# Reading substitutions in a nanobody against Crh

The target is the HPr-like protein Crh from Bacillaceae: MLIKRMKVQLSGGLLARHTALFVREACSFQSDIFLSKDGKCVNGKSIMKVMALAVKKGDEITLLTNGADEHVAARTLEEFLLTKHR

The starting nanobody, numbered sequentially rather than by an antibody scheme: QVQLQESGGGLVQAGGSLRLSCTTSGFISGITLDSWFRQAPGEEREFVGAITSSGDYIDYADSVKGRFTISRDNAKNTFYLQMNSLKTEDTAVYYCAKFVFRFYGAGGEAYHYWGQGTQVTVSS

Predicted structure:
């Protein structure tokens, strides 16, 4: 199980198109993926739940990965959130 | 029904110490991230620190590193925040929270529970 706390750098955050891209990437891993922001945690493989979290650039969030591919999942999804432009 | 109860808040002079406790009643199944948050008047709620139920992950906000320590007592269903070298800037309502993760492979579940908060006031 890996836990990473970070400040989101993605322009536009996880709103609209970026939510769909993030969730598609998360679903490619066997690991369970969770996102947490400001006292709410959600399944990172659920587009509706991730969209409702309303992650914005500059937000502090926590990414949790657990499973056989948890290291690759954490690295890939962290890079997604720390990349300014997609 | 799961409930969290904070205790240990109060008034303390700058440079002093307090220990907050968060006791859980009810049963929780899964891995938890046992967390402390705080909120000063007119400000957004801020992360303070967290520890996993296994104890193998501990994290702190930069503003409290080296001064605050989070720990657990599984036998008492309690986790703690030891606050040392307190500053007036640490004045806030402190909330404990548990983020619960249940791993089912293709579709895990996440829940969160919050305490009611306890006031910490640091006077100069």
């Amino acid at each position: 199980m890996l836990i990473k706390r970070m400040k989101v750098q993605l322009s536009g955050g996880l709103l609209a198109r970026h939510t769909a891209l993030f969730v598609r990437e998360a679903c490619s891993f066997q690991s369970d993926i969770f996102l947490s922001k400001d006292g709410k945690c959600v399944n990172g493989k659920s587009i509706m739940k991730v969209m409702a979290l309303a992650v914005k650039k500059g937000d502090e969030i926590t990414l949790l990965t657990n499973g056989a591919d948890e290291h690759v999942a954490a690295r890939t999804l962290e890079e997604f959130l720390l990349t300014k432009h997609r | 029904q799961v409930q969290l109860q904070e205790s240990g808040g109060g008034l303390v002079q700058a440079g002093g110490s307090l220990r907050l406790s968060c006791t859980t009643s009810g049963f929780i199944s899964g891995i938890t991230l046992d967390s402390w948050f705080r909120q000063a008047p007119g400000e957004e709620r801020e992360f303070v620190g967290a520890i996993t139920s296994s104890g193998d992950y501990i994290d702190y906000a930069d503003s409290v590193k080296g001064r605050f320590t989070i720990s657990r007592d599984n036998a008492k269903n309690t986790f703690y925040l030891q606050m040392n070298s307190l500053k007036t800037e640490d004045t806030a309502v402190y909330y404990c929270a548990k983020f619960v993760f249940r791993f089912y492979g293709a579709g895990g579940e996440a829940y969160h529970y919050w305490g009611q908060g306890t006031q910490v006031t640091v006077s100069s």

Every structure and binding outcome here is a prediction drawn from a modelled interface, and none is measured.

## CDR2 and the CDR3 loop

What is the expected binding outcome of p.Tyr57Asn, in the binder's CDR2?

Prediction: Probably diminished binding. A broad aromatic ring gives way to a short polar amide, which offers less surface to bury. Neither this candidate nor the starting design can be placed reliably on Crh, so that explanation rests on chemistry alone. The starting design remains the current lead.

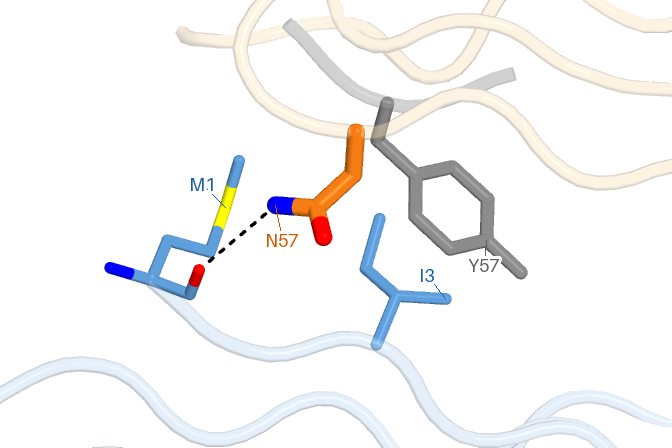
The p.Tyr57Asn site, with the old side chain gray, the new one orange, and target Met1 and Ile3 blue. Dashes in these pictures mark polar contacts in a single prediction; the text counts only contacts that most of the models share.

After p.Phe101Ile in CDR3, does the binder hold the target more or less avidly?

Prediction: Less avidly, it seems. Both residues are hydrophobic, but isoleucine is smaller and branches near the backbone. The pose is uncertain, so we can only infer that the size or flatness of the ring matters here.

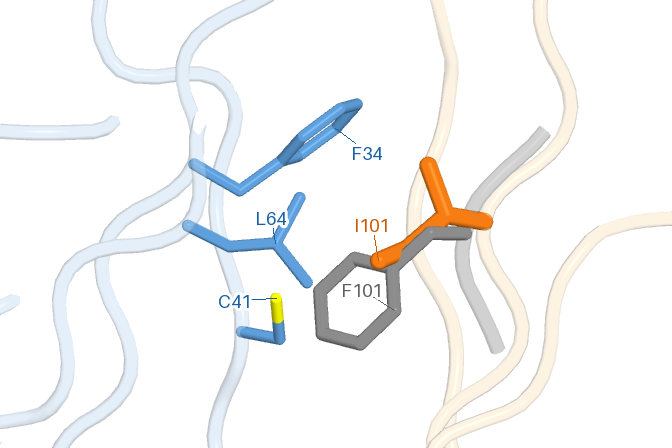
The p.Phe101Ile site with target Phe34, Cys41 and Leu64.

Would you say that p.Phe103Asp, also in CDR3, tends to improve or spoil binding?

Prediction: It tends to spoil it. A large nonpolar ring becomes a small carboxylate, which is costly to remove from water. That would be a poor trade at a buried position, although this candidate has no dependable pose to confirm it.

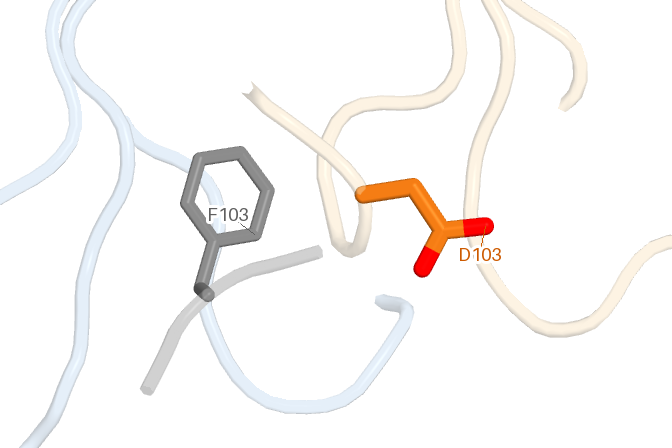
The p.Phe103Asp site, with the old binder laid onto the new pose and no target residue near enough to draw.

Does the CDR3 variant p.Gly105Glu enhance binding?

Prediction: No, it reduces binding. Glycine allows backbone turns that other residues resist, and glutamate both narrows that freedom and adds a charge. The modelled complex is too uncertain to tell which effect counts.

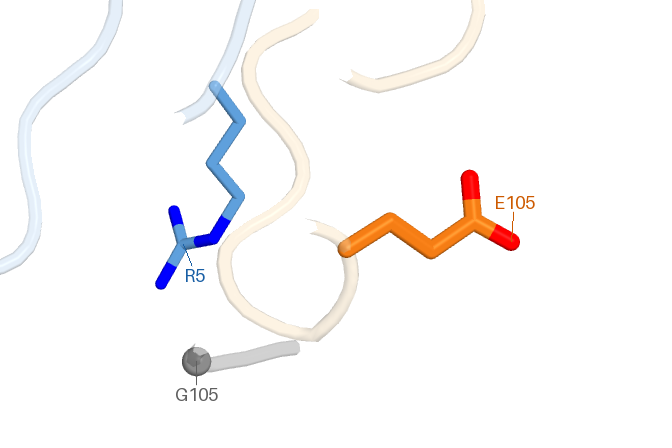
The p.Gly105Glu site with target Arg5, the old binder overlaid on the new pose.

How should the CDR3 pair p.Ala110Trp/p.His112Gln affect complex formation?

Prediction: Complex formation is disfavoured. A methyl group grows into a bulky indole while an imidazole becomes a flexible amide. With both changes made together and no trustworthy contacts, neither can take the blame alone.

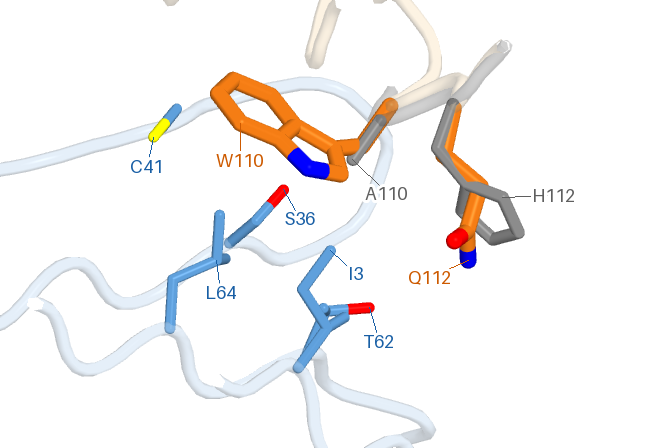
The p.Ala110Trp/p.His112Gln sites with target Ile3, Ser36, Cys41, Thr62 and Leu64, the old binder overlaid on the new pose.

What outcome would you expect from p.Glu109Asp in CDR3?

Prediction: Probably weaker binding. The negative charge stays, but the side chain is one methylene shorter. Reach or backbone preference may therefore matter at this position, though no partner on the target can be assigned for this candidate.

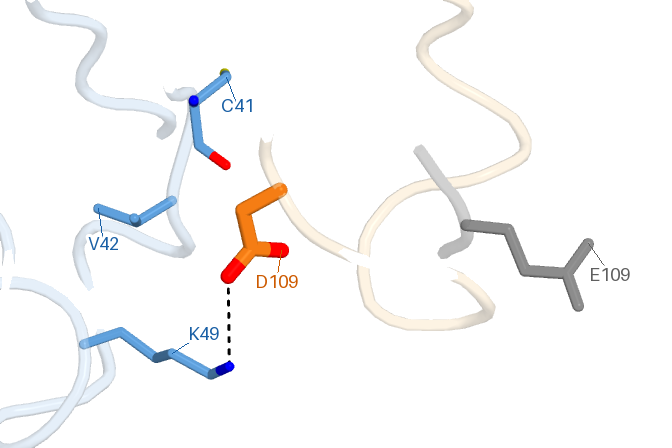
The p.Glu109Asp site with target Cys41, Val42 and Lys49, the old binder overlaid on the new pose.

With p.Tyr111Gln in CDR3, is the target bound more or less avidly?

Prediction: Apparently neither; binding looks about the same. The placement is still unresolved, but the result suggests that this ring offers little that a polar amide cannot. The substitution is not carried forward.

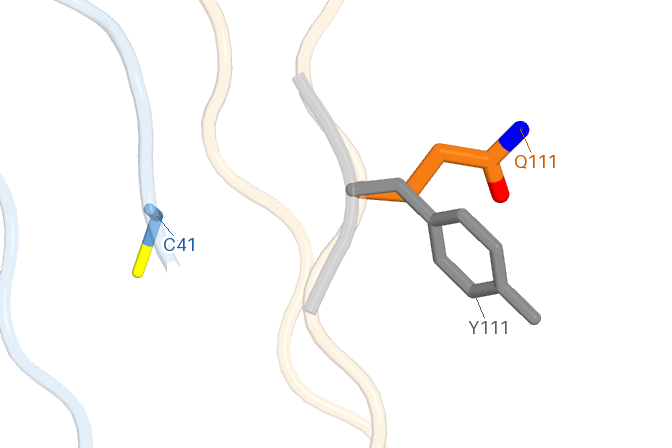
The p.Tyr111Gln site with target Cys41.

Does p.Gly108Ala/p.Glu109Arg, at adjacent CDR3 positions, tend to help or harm binding?

Prediction: It tends to harm it. Alanine restricts the backbone, and arginine reverses the charge next door. Either could be responsible, and there are no reliable contacts to separate them.

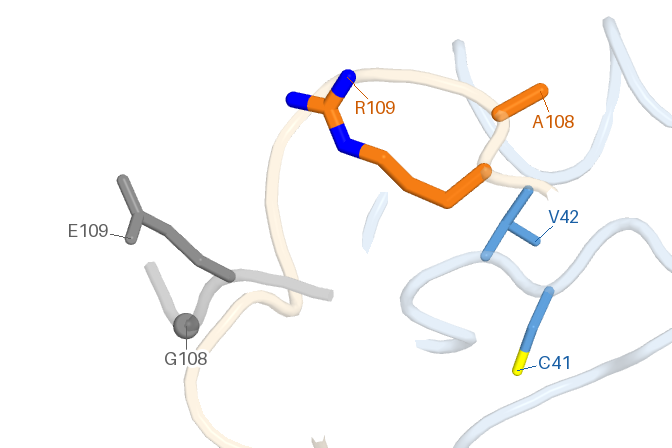
The p.Gly108Ala/p.Glu109Arg sites with target Cys41 and Val42, the old binder overlaid on the new pose.

## Across the three binding loops

Is binding enhanced by p.Asp59Tyr/p.Tyr111Ile, in CDR2 and CDR3 respectively?

Prediction: No, it is reduced. CDR2 trades an acid for a ring, while CDR3 trades a ring for a branched hydrocarbon. Since position 111 tolerates glutamine, it is tempting to blame the lost acid. Isoleucine may behave differently, however, and the uncertain pose leaves the matter open.

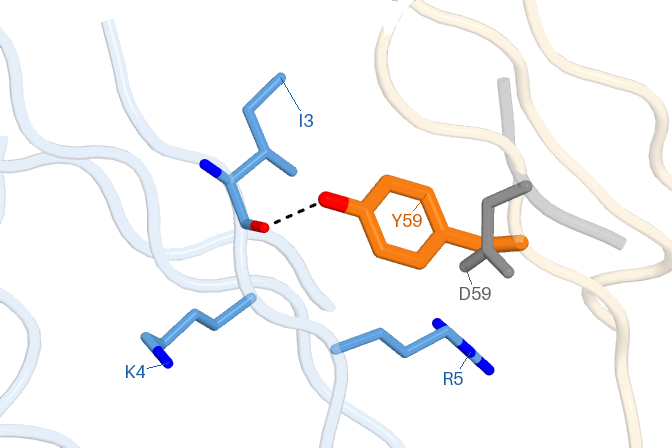
The p.Asp59Tyr site with target Ile3, Lys4 and Arg5.

What does the CDR3 pair p.Phe99Trp/p.Gly107Val do to complex formation?

Prediction: The complex becomes less favourable. Both substitutions add bulk, and valine also limits how the loop can bend. Crowding or strain is plausible, but without a settled structure we cannot trace it to either position.

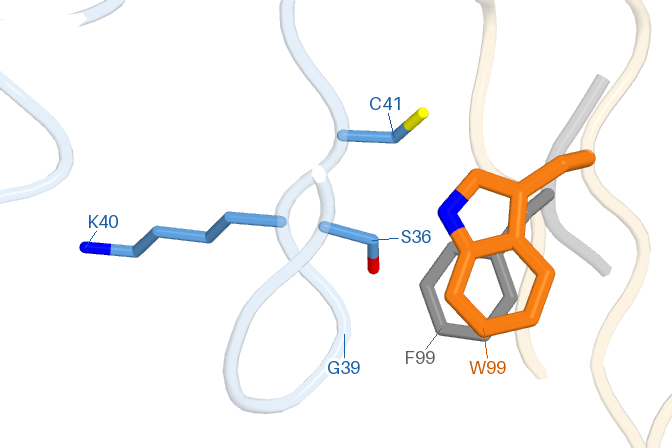
The p.Phe99Trp site with target Ser36, Gly39, Lys40 and Cys41.

What is the likely effect of p.Leu33Ile in CDR1?

Prediction: Probably diminished binding. These residues are isomers, so the change mainly moves a branch closer to the backbone. Local shape may matter, but no dependable contact explains the loss.

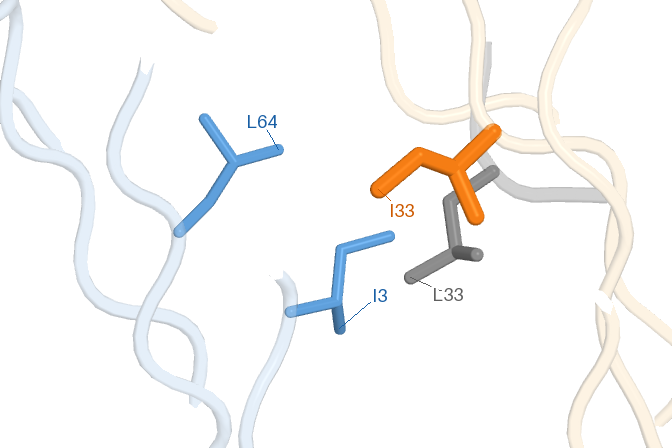
The p.Leu33Ile site with target Ile3 and Leu64.

After p.His112Tyr in CDR3, does the nanobody bind more or less avidly?

Prediction: Less avidly, by the look of it. Tyrosine keeps an aromatic ring but is longer and puts its polar group farther out. The extra length may fit poorly, though the binding geometry remains unclear.

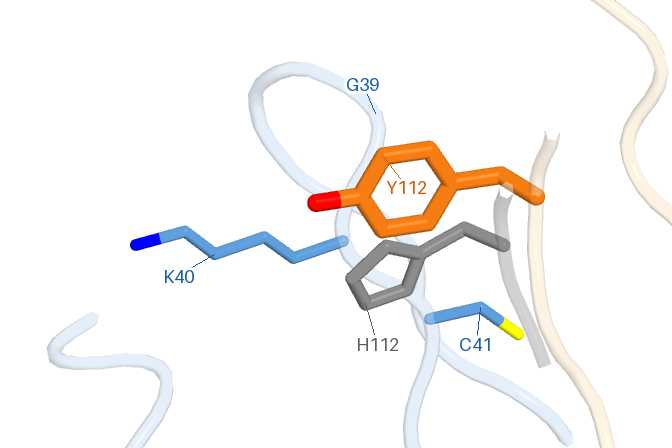
The p.His112Tyr site with target Gly39, Lys40 and Cys41.

Can you tell whether p.Asp59Glu/p.Glu109Tyr, spanning CDR2 and CDR3, tends to improve or spoil binding?

Prediction: It tends to spoil it. One acid is lengthened and the other becomes a neutral aromatic, with no firm pose to distinguish their effects. Each candidate that replaces binder Glu109 has fared worse, although only the aspartate variant isolates that position. The starting design is still the current lead.

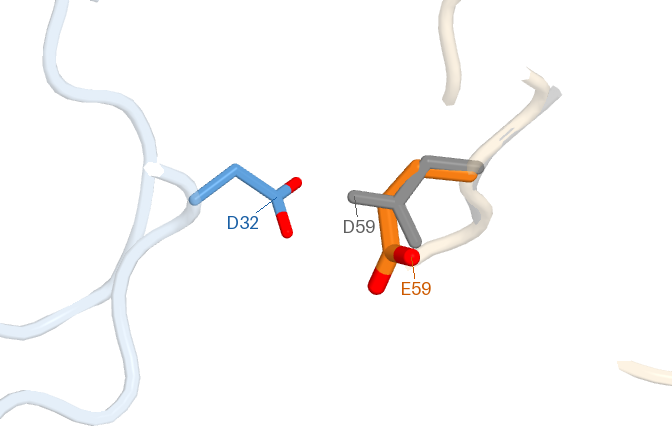
The p.Asp59Glu site with target Asp32, the old binder overlaid on the new pose.

## CDR3 around target Asp32 and Cys41

Does p.Tyr104Gly in CDR3 enhance binding?

Prediction: Yes, it enhances binding. The binder now takes up a credible position on Crh, with the backbone of its Gly104 hydrogen bonded to Asp32, on a target strand. A carboxylate is a good acceptor for backbone NH groups, and removing the ring plausibly gives the loop the room or flexibility to reach it. We cannot say what the tyrosine touches in the starting design. This candidate becomes the current lead.

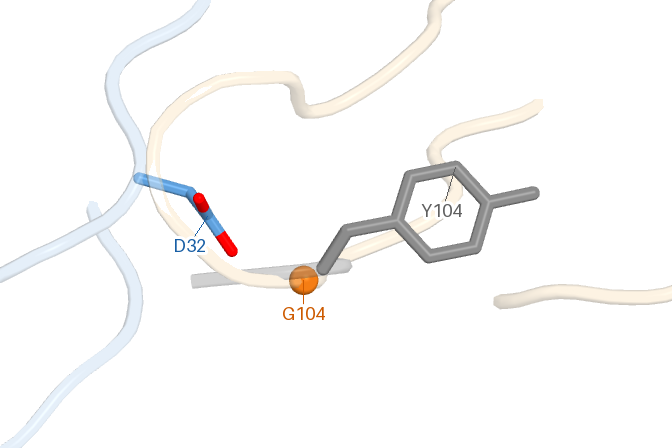
The p.Tyr104Gly site with target Asp32.

How does complex formation respond to p.Ala106Gly/p.His112Asn, both in CDR3?

Prediction: Complex formation is favoured. Binder Ala106 only grazes target Asn43. Glycine in its place forms a main-chain to main-chain hydrogen bond with target Gln30, and its backbone also bonds to target Asp32 and Lys45. The backbones of binder Gly107 and Gly108 join in on Asp32, as though a more pliable loop can curl around the acid.

At the other site, binder His112 rests against target Lys40, whereas Asn112 lies against target Cys41 and hydrogen bonds to its backbone, a role that suits a short amide. Elsewhere, binder Phe37 gains contact with target Gly39, and binder Ala110 loses target Val42. Both substitutions bring new bonds, so neither gets sole credit, and both pass into the current lead.

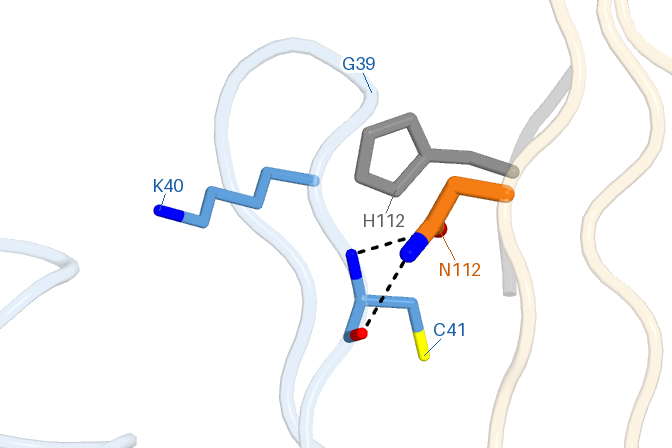
The p.His112Asn site with target Gly39, Lys40 and Cys41.

What binding outcome should follow from p.Gly106Ser in CDR3?

Prediction: Probably diminished binding. Serine keeps no lasting contact with Crh, so the bonds to target Gln30, Asp32 and Lys45 disappear. Binder Gly107 and Gly108 also release Asp32, and binder Phe37 leaves target Gly39. New contacts, from binder Thr52 to target Met1 and from binder Gly107 to target Asn43, apparently fail to compensate.

Neither alanine nor serine makes the bonds that glycine makes here, which suggests that even a small side chain disturbs this turn. The current lead keeps Gly106.

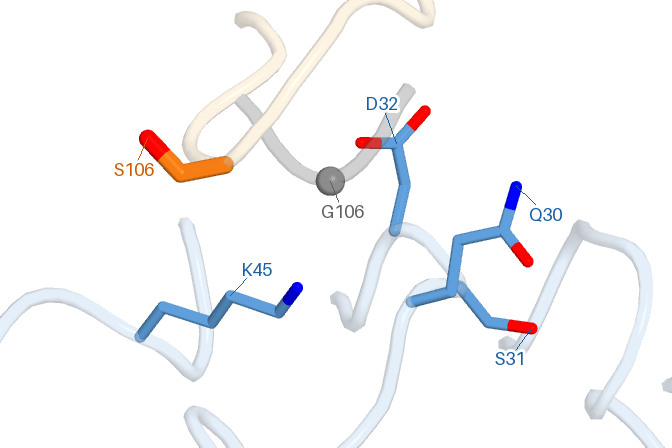
The p.Gly106Ser site with target Gln30, Ser31, Asp32 and Lys45.

## Side chains facing the target's strands

After p.Ala110Ile in CDR3, is Crh held more or less avidly?

Prediction: Apparently neither; binding looks much the same. Alanine already sits against target Phe34 and Cys41. Isoleucine keeps both and reaches target Val42, but binder Asn112 loses its packing against Cys41. The gain and loss may cancel, so an added contact need not mean a better interface. The current lead retains alanine.

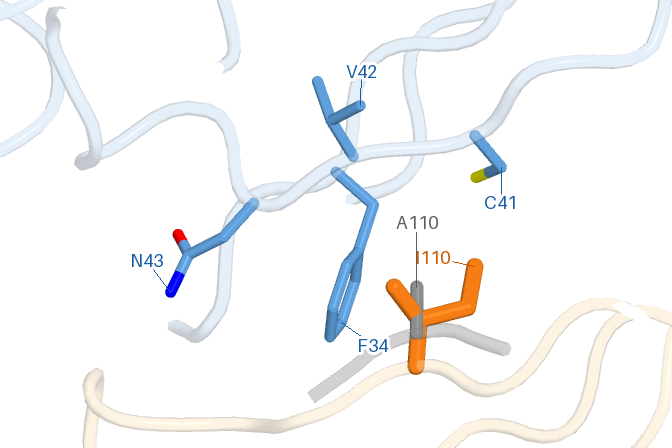
The p.Ala110Ile site with target Phe34, Cys41, Val42 and Asn43.

Would you expect p.Tyr57Asn in CDR2, now made in the current lead, to improve or spoil binding?

Prediction: It tends to spoil it, and by a wide margin. Binder Tyr57 lies against Ile3 on a target strand, and with asparagine the nanobody no longer has a well-defined place on Crh. A short amide is presumably a poor cover for that hydrophobic side chain. This reading also fits the loss from the same substitution in the starting design. Tyrosine stays.

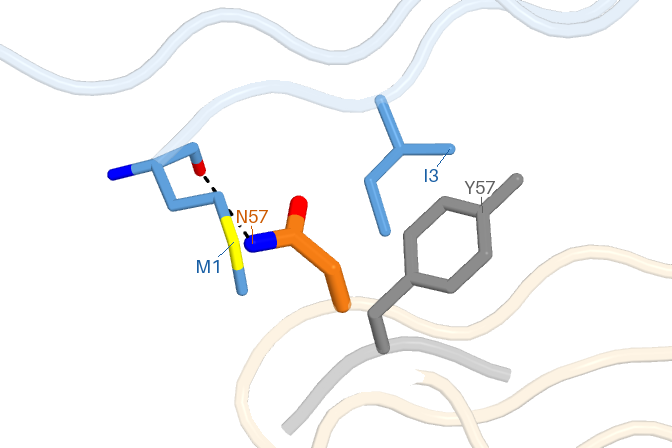
The p.Tyr57Asn site with target Met1 and Ile3.

Does p.Phe99Val, near the base of CDR3, enhance binding?

Prediction: Yes, it enhances binding greatly. Phenylalanine contacts Gly39 in a target loop, whereas valine settles against Cys41 on the adjoining strand. The binder's framework Trp114 also gains contact with target Asp38. A compact hydrophobic residue may let the two surfaces fit more closely. The earlier loss with tryptophan here agrees with that idea, although that candidate also alters binder Gly107. Valine is carried forward.

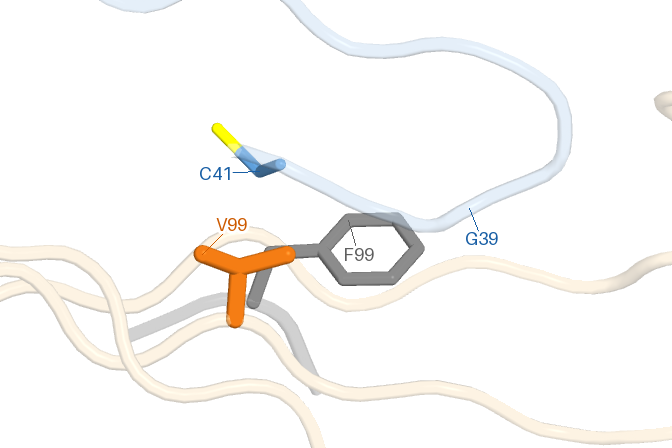
The p.Phe99Val site with target Gly39 and Cys41.

## The whole interface

The best design overall carries p.Phe99Val/p.Tyr104Gly/p.Ala106Gly/p.His112Asn. Its interface is modelled with confidence, and it is predicted to bind far better than the starting nanobody.

Its sequence is: QVQLQESGGGLVQAGGSLRLSCTTSGFISGITLDSWFRQAPGEEREFVGAITSSGDYIDYADSVKGRFTISRDNAKNTFYLQMNSLKTEDTAVYYCAKVVFRFGGGGGEAYNYWGQGTQVTVSS

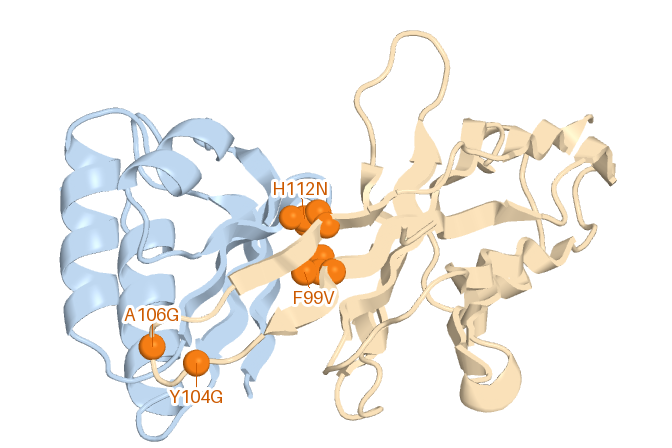
The whole final complex, with the target pale blue, the binder pale orange, and side chains that differ from the start as orange spheres.

What, then, does Crh want from a binder? The predictions first favour aromatic cover for the hydrophobic residues on its strands. Binder Phe101 lies against target Phe34, Cys41 and Leu64, while binder Phe103 spans target Met1, Asp32, Phe34, Leu64 and Asn66. Binder Tyr57 covers target Ile3, and binder Ile31 meets target Met1. This arrangement offers a likely reason why smaller or more polar residues at 57, 101 and 103 fare worse.

Around target Asp32, they favour a loop that binds through its backbone. Binder Gly104, Gly106, Gly107 and Gly108 all hydrogen bond to that acid, with further bonds from this stretch to target Gln30, Asn43 and Lys45.

Near target Cys41, they favour compact side chains: valine at binder position 99, alanine at 110, where isoleucine brings no net gain, and asparagine at 112, although that residue is tested only alongside Gly106. The binder's framework Phe37 and Trp114 rest on neighbouring target Asp38 and Gly39.

They also favour keeping two acids. Binder Glu109 forms a salt bridge with Lys49 on a target helix. Binder Asp59 forms another with target Arg5, which also meets the ring of binder Phe47 and the backbone of binder Tyr60. The case for Asp59 is less direct, since it is only ever changed as part of a pair.

On these predictions, a binder should avoid losing the rings at 57, 101 and 103, placing side chains in the glycine run from 104 to 106, putting large rings at 99 or 112, and shortening the acid at 109.